# Mutations in a minibinder against a bacterial glyoxalase-family protein

The starting design was a 67-residue minibinder that laid its second helix across a group of target strands and paired its second strand with one of them. Its target was a bacterial glyoxalase/fosfomycin resistance/dioxygenase domain-containing protein. All structures and effects on binding described here came from computation rather than experiment.

Target sequence: MEQVLAVRPFVPAKDFEVSKRFYQALGFRISLENAEIAAMKLGGFGFILQNYYVEEWAGNFMMQLMVRDLDAWWRDTDPDKLAADFGTRPARAPAMQPWGLRVGYIVDPSGVLWHVAEAAF

Starting design: QRKFSKNGPTVEYPKGAIADPSKVLQLLTLAEVHDSEIYNEQNPDGTVTIEAESEEILEKVKEILDQ

Co-folded model of the target and the binder:
Amino acid sequence: MEQVLAVRPFVPAKDFEVSKRFYQALGFRISLENAEIAAMKLGGFGFILQNYYVEEWAGNFMMQLMVRDLDAWWRDTDPDKLAADFGTRPARAPAMQPWGLRVGYIVDPSGVLWHVAEAAF
Amino acid sequence: QRKFSKNGPTVEYPKGAIADPSKVLQLLTLAEVHDSEIYNEQNPDGTVTIEAESEEILEKVKEILDQ
């Protein structure tokens, strides 16, 4: 029996409502929420969006999204449009990184960095 | 916000029933123990609707919130 049921990152939000909309546009759905936290779900995975923000913590916060076909995901999600719509830092298109993964980069409205990486086989 | 994609049993609670984040975390944990999902939505009158994937899970939701 696997003892661990979940790993739940608490992701900060400078503007909670803006962050909720950002992640919904990125493909997450909200399951349980109140004024202070929102459970953001995508497939069988998720995190907790927290209505709490410390600039230094958010600016050094990273998440990784592993996808099967990064070019298709990038095209369908259109991170350049997402960044323009939300006024976030520009996305960086997928490229091979020195550590052996193809990665595109997206920054959320609070400064959280996402590595969107392709699962290699 | 995306609408619920499943049509499971629901229960309705007064405004503020899940205002304490500990209640949200307890319900999220219940969902994870059962490898399921639990959803909430605030109604226009201020009440909260909670949807579970089964009546069994919904009864456990009530056990948490009726305390």

On the binder's second helix, V24, L27 and L28 gathered around target L32, while P21 and L25 lay against target I37. Further along, binder E32 formed salt bridges with target R8 and K41. Binder N40, in the second strand, made a backbone-to-backbone hydrogen bond with target S31, and the backbone of binder I18 and A19 hydrogen-bonded to target N34.

Each mutant was made from the best design so far, the incumbent, and compared with it. Residues below belong to the binder unless marked as the target's.

## 1. E32D

E32D gave a predicted gain in binding and became the incumbent. The glutamate on the second helix had reached both target R8 and K41, whereas aspartate, with the same charge and one less methylene, bridged only to target R8. The hydrogen bond from T29 to target R8 also disappeared, as did the contact of Q1 with target Q24. A shorter, less flexible acid may have paired with the arginine more economically, though the contacts alone did not explain the gain.

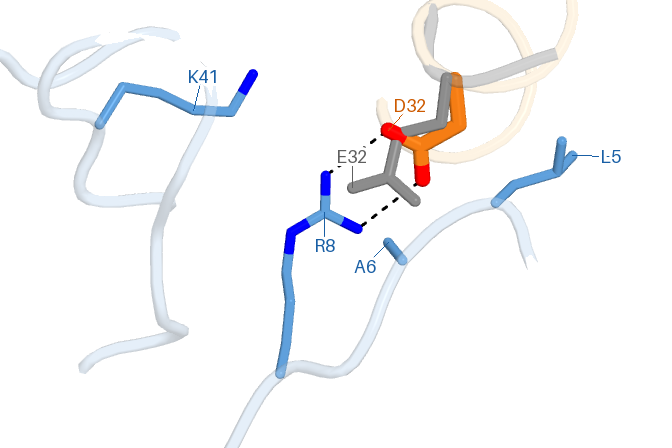
E32D beside target L5, A6, R8 and K41, with the old side chain in gray, the new one in orange and target residues in blue. Each close-up shows one of several predicted models, with close polar atoms joined by dashes; the text counts only contacts that most of the models share.

## 2. R2Y

Predicted binding was essentially unchanged by R2Y, and the incumbent stayed. In the N-terminal loop, arginine had hydrogen-bonded to the backbone of target I30, while tyrosine only grazed target R29. The lost bond apparently contributed little.

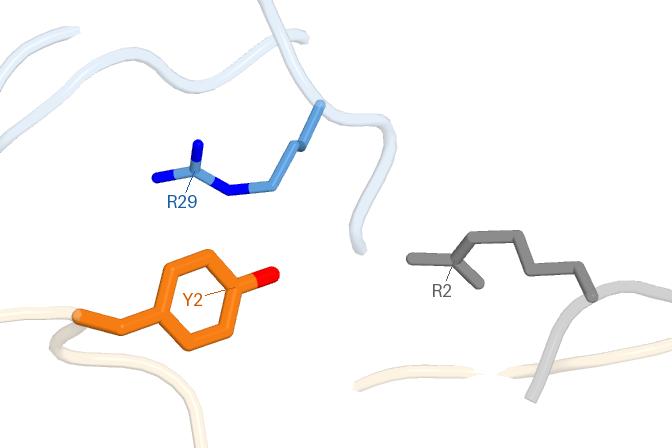
R2Y near target R29, with the old binder superimposed on the new pose.

## 3. A19G and L27F

The mutant carrying A19G and L27F was expected to be a weaker binder and was dropped. Glycine in the first helix lost the backbone hydrogen bond to target N34, as did neighboring I18. Phenylalanine still met target L32, but the binder shifted, separating L28 from target L32 and E37 from target R29. New contacts, including L25 with target F10, did not compensate. Either a loosened first helix or the bulkier ring could have been responsible.

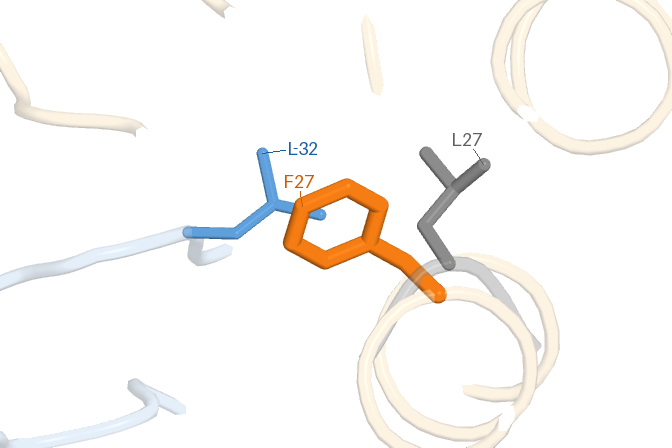
L27F beside target L32.

## 4. V33E and Y39L

Together, V33E and Y39L produced a predicted gain, and both were kept. Position 33, on the second helix, only brushed target L5 before and after, and leucine in the second strand rested on target S31 as tyrosine had. The new contacts came from K3, which settled against target I30 and hydrogen-bonded to the backbone of target S31. The smaller leucine may have made room for that loop, but neither mutation was tested alone.

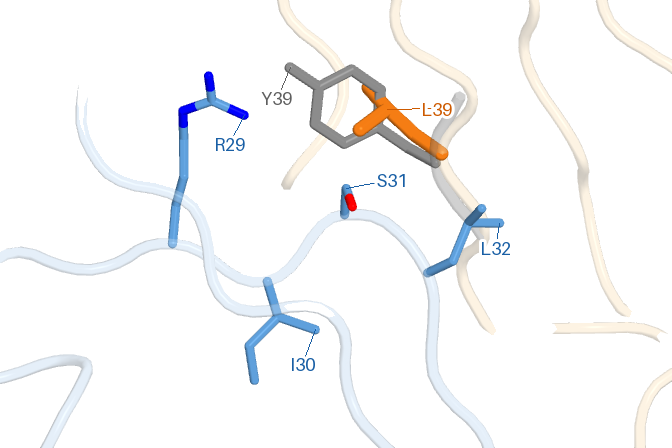
Y39L alongside target R29, I30, S31 and L32.

## 5. Q1R, A19M, L25W and L27E

A large predicted loss followed Q1R, A19M, L25W and L27E, so none was retained. The mutant could not be placed reliably on the target. In the incumbent, Q1 had made no lasting contact, A19 had bonded to target N34, and L25 and L27 had covered target I37 and L32, respectively. A charge against the hydrophobic target L32 and a bulky indole at target I37 were both plausible causes.

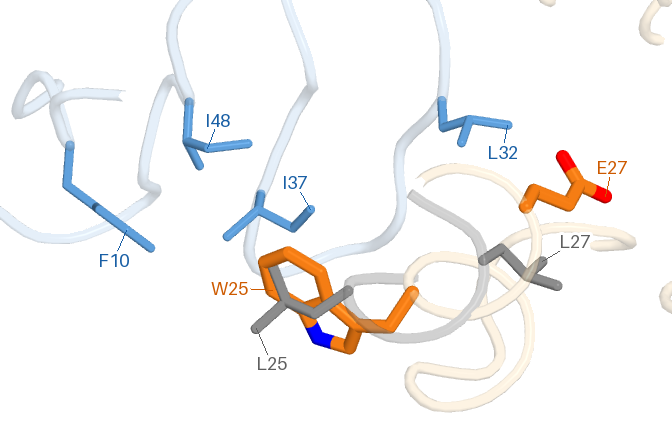
L25W and L27E with target F10, L32, I37 and I48.

## 6. G8N, H34E and Q42I

With G8N, H34E and Q42I, the design was expected to be a stronger binder and replaced the incumbent. These positions lay in a loop, the second helix and the second strand, respectively, and none touched the target consistently before or after. The only contact change was that K3 left target I30, so the interface offered no clear explanation. An indirect effect on the binder's fold or charge was possible.

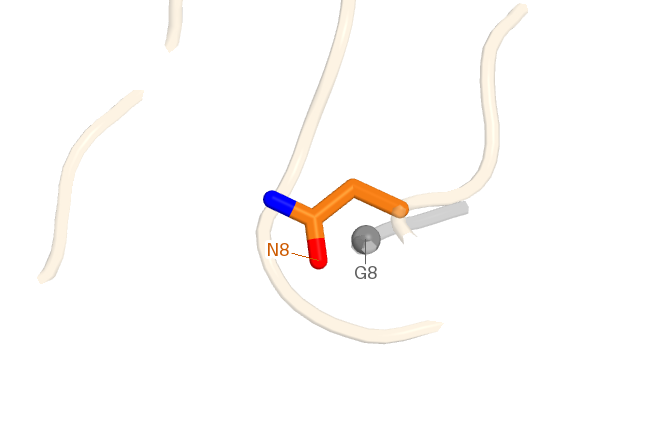
G8N, with no target residue near enough to show.

## 7. L25F, L27I, E33M and L39M

Combining L25F, L27I, E33M and L39M led to a predicted loss, and the incumbent stood. Phenylalanine kept target I37 and also reached target F10, while I27, M33 and M39 had the same partners as their predecessors. Along the second helix, however, P21 lost target I37, V24 lost target E33 and L28 lost target I48. The reshaped hydrophobic face probably seated the helix less closely.

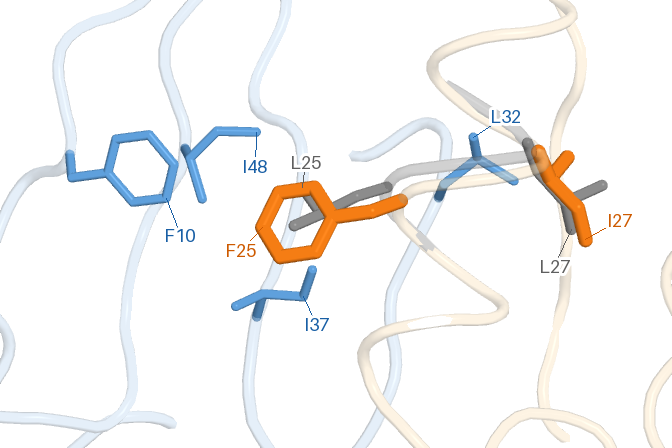
L25F and L27I with target F10, L32, I37 and I48.

## 8. R2Y, D35K and S54T

R2Y, D35K and S54T made no appreciable difference to predicted binding and were not adopted. All were loop positions where neither the old nor the new residue engaged the target steadily, which may explain why even the charge reversal at position 35 was tolerated.

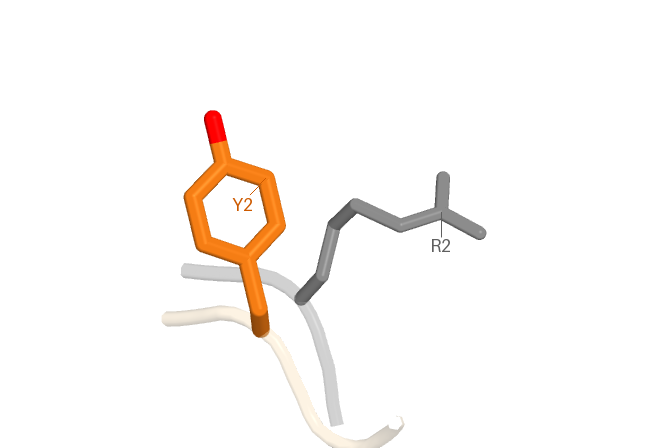
R2Y, with no target residue within drawing distance.

## 9. R2Y and S54T

The pair R2Y and S54T was likewise predicted to be neutral, leaving the incumbent in place. Neither position held a stable contact before or after. The similar result with and without D35K suggested that the lysine had not been hiding a benefit.

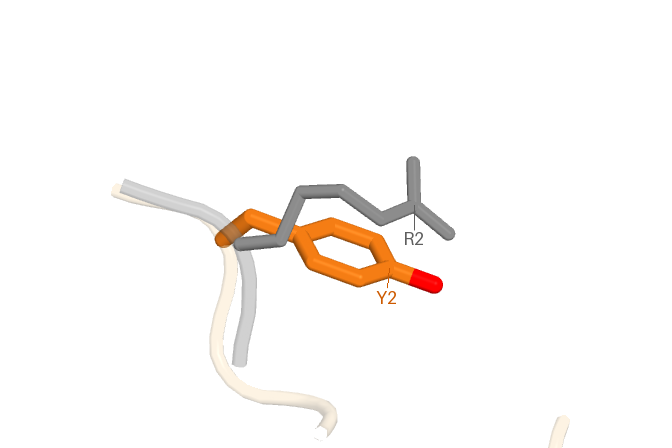
R2Y, without any target residue close enough to appear.

## 10. R2Y

Tried alone on this incumbent, R2Y again left predicted binding about level and was not kept. Unlike in mutant 2, the arginine had no persistent bond to lose, and the tyrosine found no partner either.

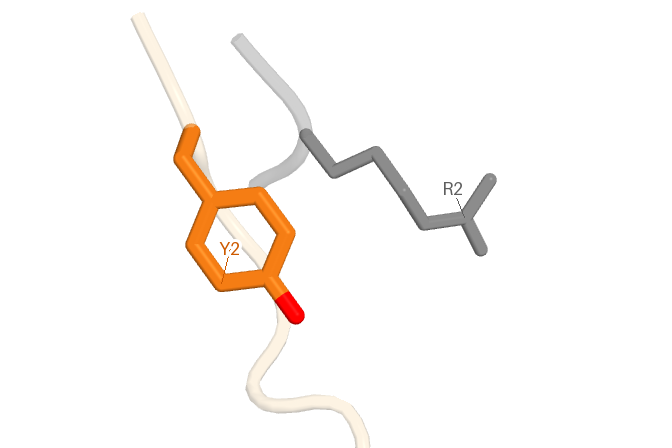
R2Y in close-up, with no target residue in range.

## 11. L28R

L28R caused a large predicted loss and was discarded. From the middle of the second helix, leucine had nestled among target R8, L32, A39 and I48, but with arginine no dependable bound arrangement emerged. A long, positive side chain was probably incompatible with a mostly nonpolar site bordered by another arginine. Because the mutation stood alone, the effect could be assigned to position 28.

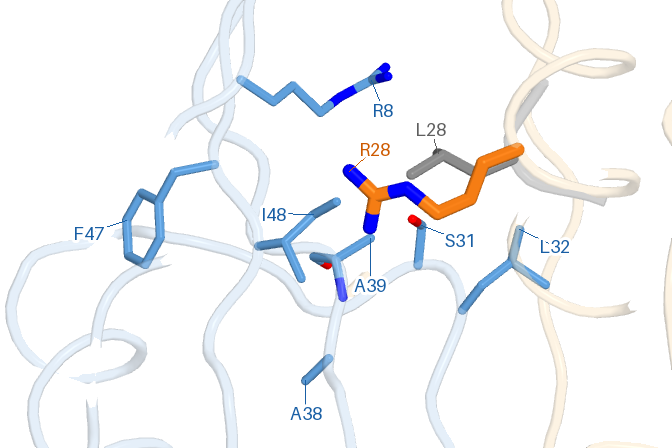
L28R overlaid on the earlier design's pose, with target R8, S31, L32, A38, A39, F47 and I48.

## 12. F4L and D32E

F4L with D32E was expected to make a weaker binder, and the incumbent remained. Loop position 4 had no regular target partner in either form. Restoring glutamate preserved the salt bridge to target R8, moved the packing from target L5 to target A6 and recovered the bond from T29 to target R8. Meanwhile, E37 lost its salt bridge to target K41. The result agreed with the preference for aspartate in mutant 1, although F4L may have contributed.

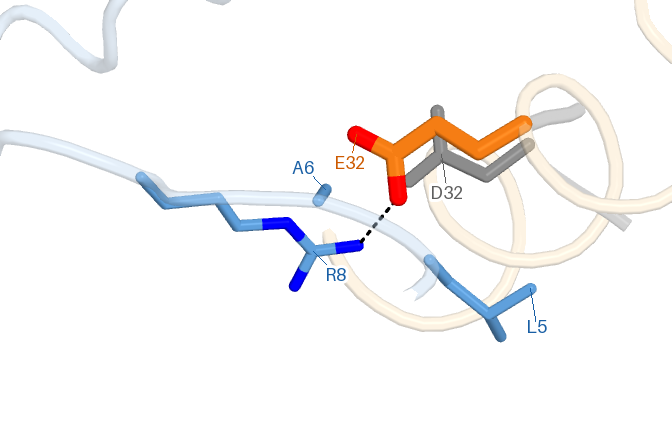
D32E near target L5, A6 and R8.

## 13. R2Y, K15E, G16E and P21S

The set R2Y, K15E, G16E and P21S brought a predicted gain and was carried forward. At the start of the second helix, proline had lain against target E36 and I37. Serine kept the latter contact and added a hydrogen bond to target N34, against which I18 now also packed. This time Y2 leaned on target R29 and hydrogen-bonded to it, while positions 15 and 16 in the first helix stayed out of steady contact. The earlier neutrality of R2Y made the tighter fit around target N34 a plausible explanation, but the individual contributions were unresolved.

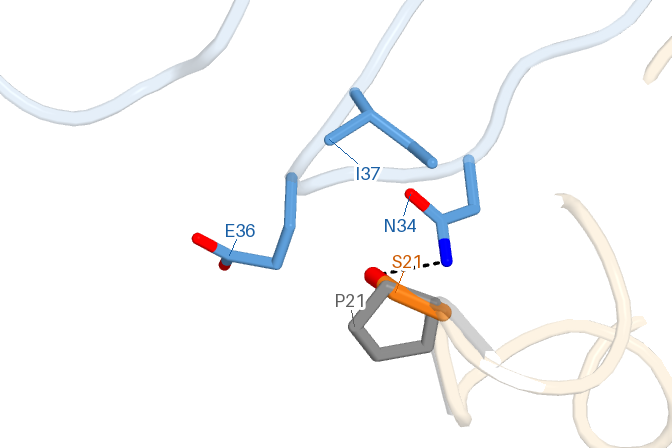
P21S beside target N34, E36 and I37.

## 14. D20G, L25Y and N40R

The mutant with D20G, L25Y and N40R was expected to be a much weaker binder and was set aside. Arginine kept the strand pairing with target S31 and the contact with target L32, but replaced asparagine's hydrogen bond to the backbone of target E33 with packing and a salt bridge to that residue. Tyrosine reached target F10 as well as target I37, and loop position 20 still only skimmed target N34. Elsewhere, I18, S21 and V24 lost their packing on target N34, I37 and L32, respectively. The new contacts seemed to come at the expense of the central fit.

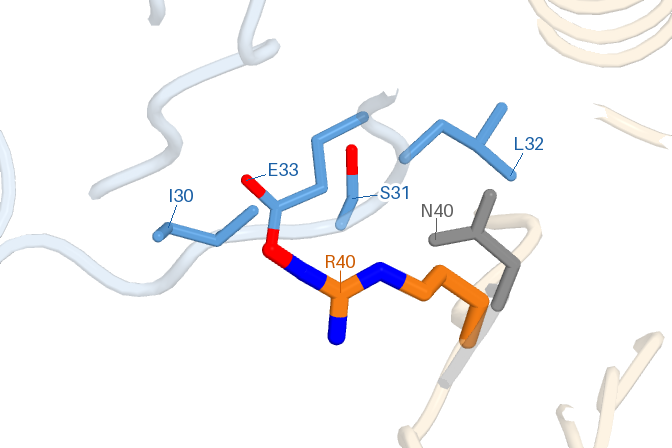
N40R alongside target I30, S31, L32 and E33.

## 15. D20F and L39F

For D20F with L39F, the predicted loss was large, and neither was kept. Position 20 remained in marginal contact with target N34, while the ring at position 39 touched target R29 in addition to target S31. I18 no longer packed against target N34, and the salt bridge from E37 to target K41 broke. These modest changes did not fully account for so large a loss. Aspartate just ahead of a helix often stabilizes its first turn, so D20 may have had a structural role.

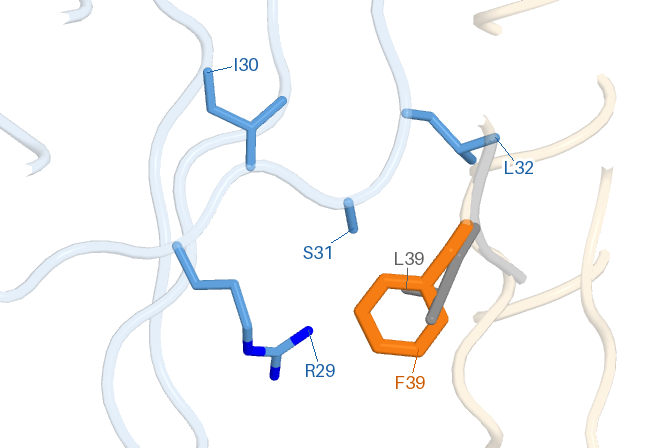
L39F alongside target R29, I30, S31 and L32.

## 16. S21M and N40A

S21M and N40A resulted in a large predicted loss, and the incumbent was retained. Methionine lay against target E36 and I37 but lacked serine's hydrogen bond to target N34. Alanine preserved the backbone pairing with target S31 while giving up asparagine's contact with target L32 and its bond to the backbone of target E33. I18 and I38 also lost packing on target N34 and L32, respectively. Removing these short polar side chains probably loosened the hold on this target segment, though their shares could not be separated.

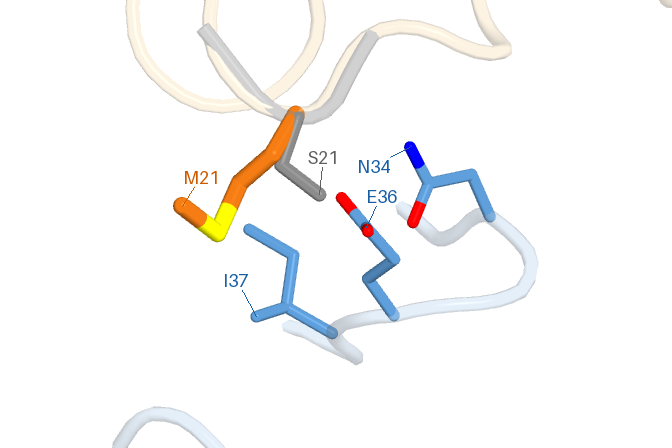
S21M beside target N34, E36 and I37.

## The final design and what the target favored

Mutant 13 was the best design overall. It carried R2Y, G8N, K15E, G16E, P21S, E32D, V33E, H34E, Y39L and Q42I, had a confidently modelled interface, and was expected to be a much stronger binder than the starting design.

Final design: QYKFSKNNPTVEYPEEAIADSSKVLQLLTLADEEDSEILNEINPDGTVTIEAESEEILEKVKEILDQ

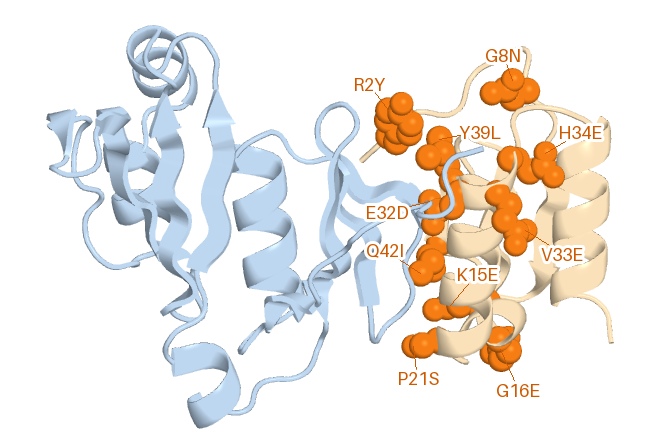
The whole final complex, with the target in pale blue, the binder in pale orange and side chains that differ from the start as orange spheres.

The predictions favored an aliphatic center, with V24, L27, L28 and I38 around target L32 and with L25 on target I37. The most direct evidence concerned L28, which also reached target A39 and I48 and did not tolerate replacement by arginine. Aromatic residues at position 25 and all replacements of L27 appeared only in predicted losses, though always alongside other mutations.

Around that center, the predictions favored short polar side chains: aspartate over glutamate at position 32 for target R8, serine at 21 for target N34, and asparagine at 40 for the backbone of target E33. They also favored keeping A19 and D20 near target N34, and leucine at 39 beside the strand pairing with target S31. Of these preferences, only that at position 32 was isolated by a single mutation.

The changes to avoid, on these predictions, were charge in the hydrophobic center, extra bulk at its edges and loss of the surrounding hydrogen bonds. New contacts, such as those with target F10, did not make up for a disturbed fit along the second helix.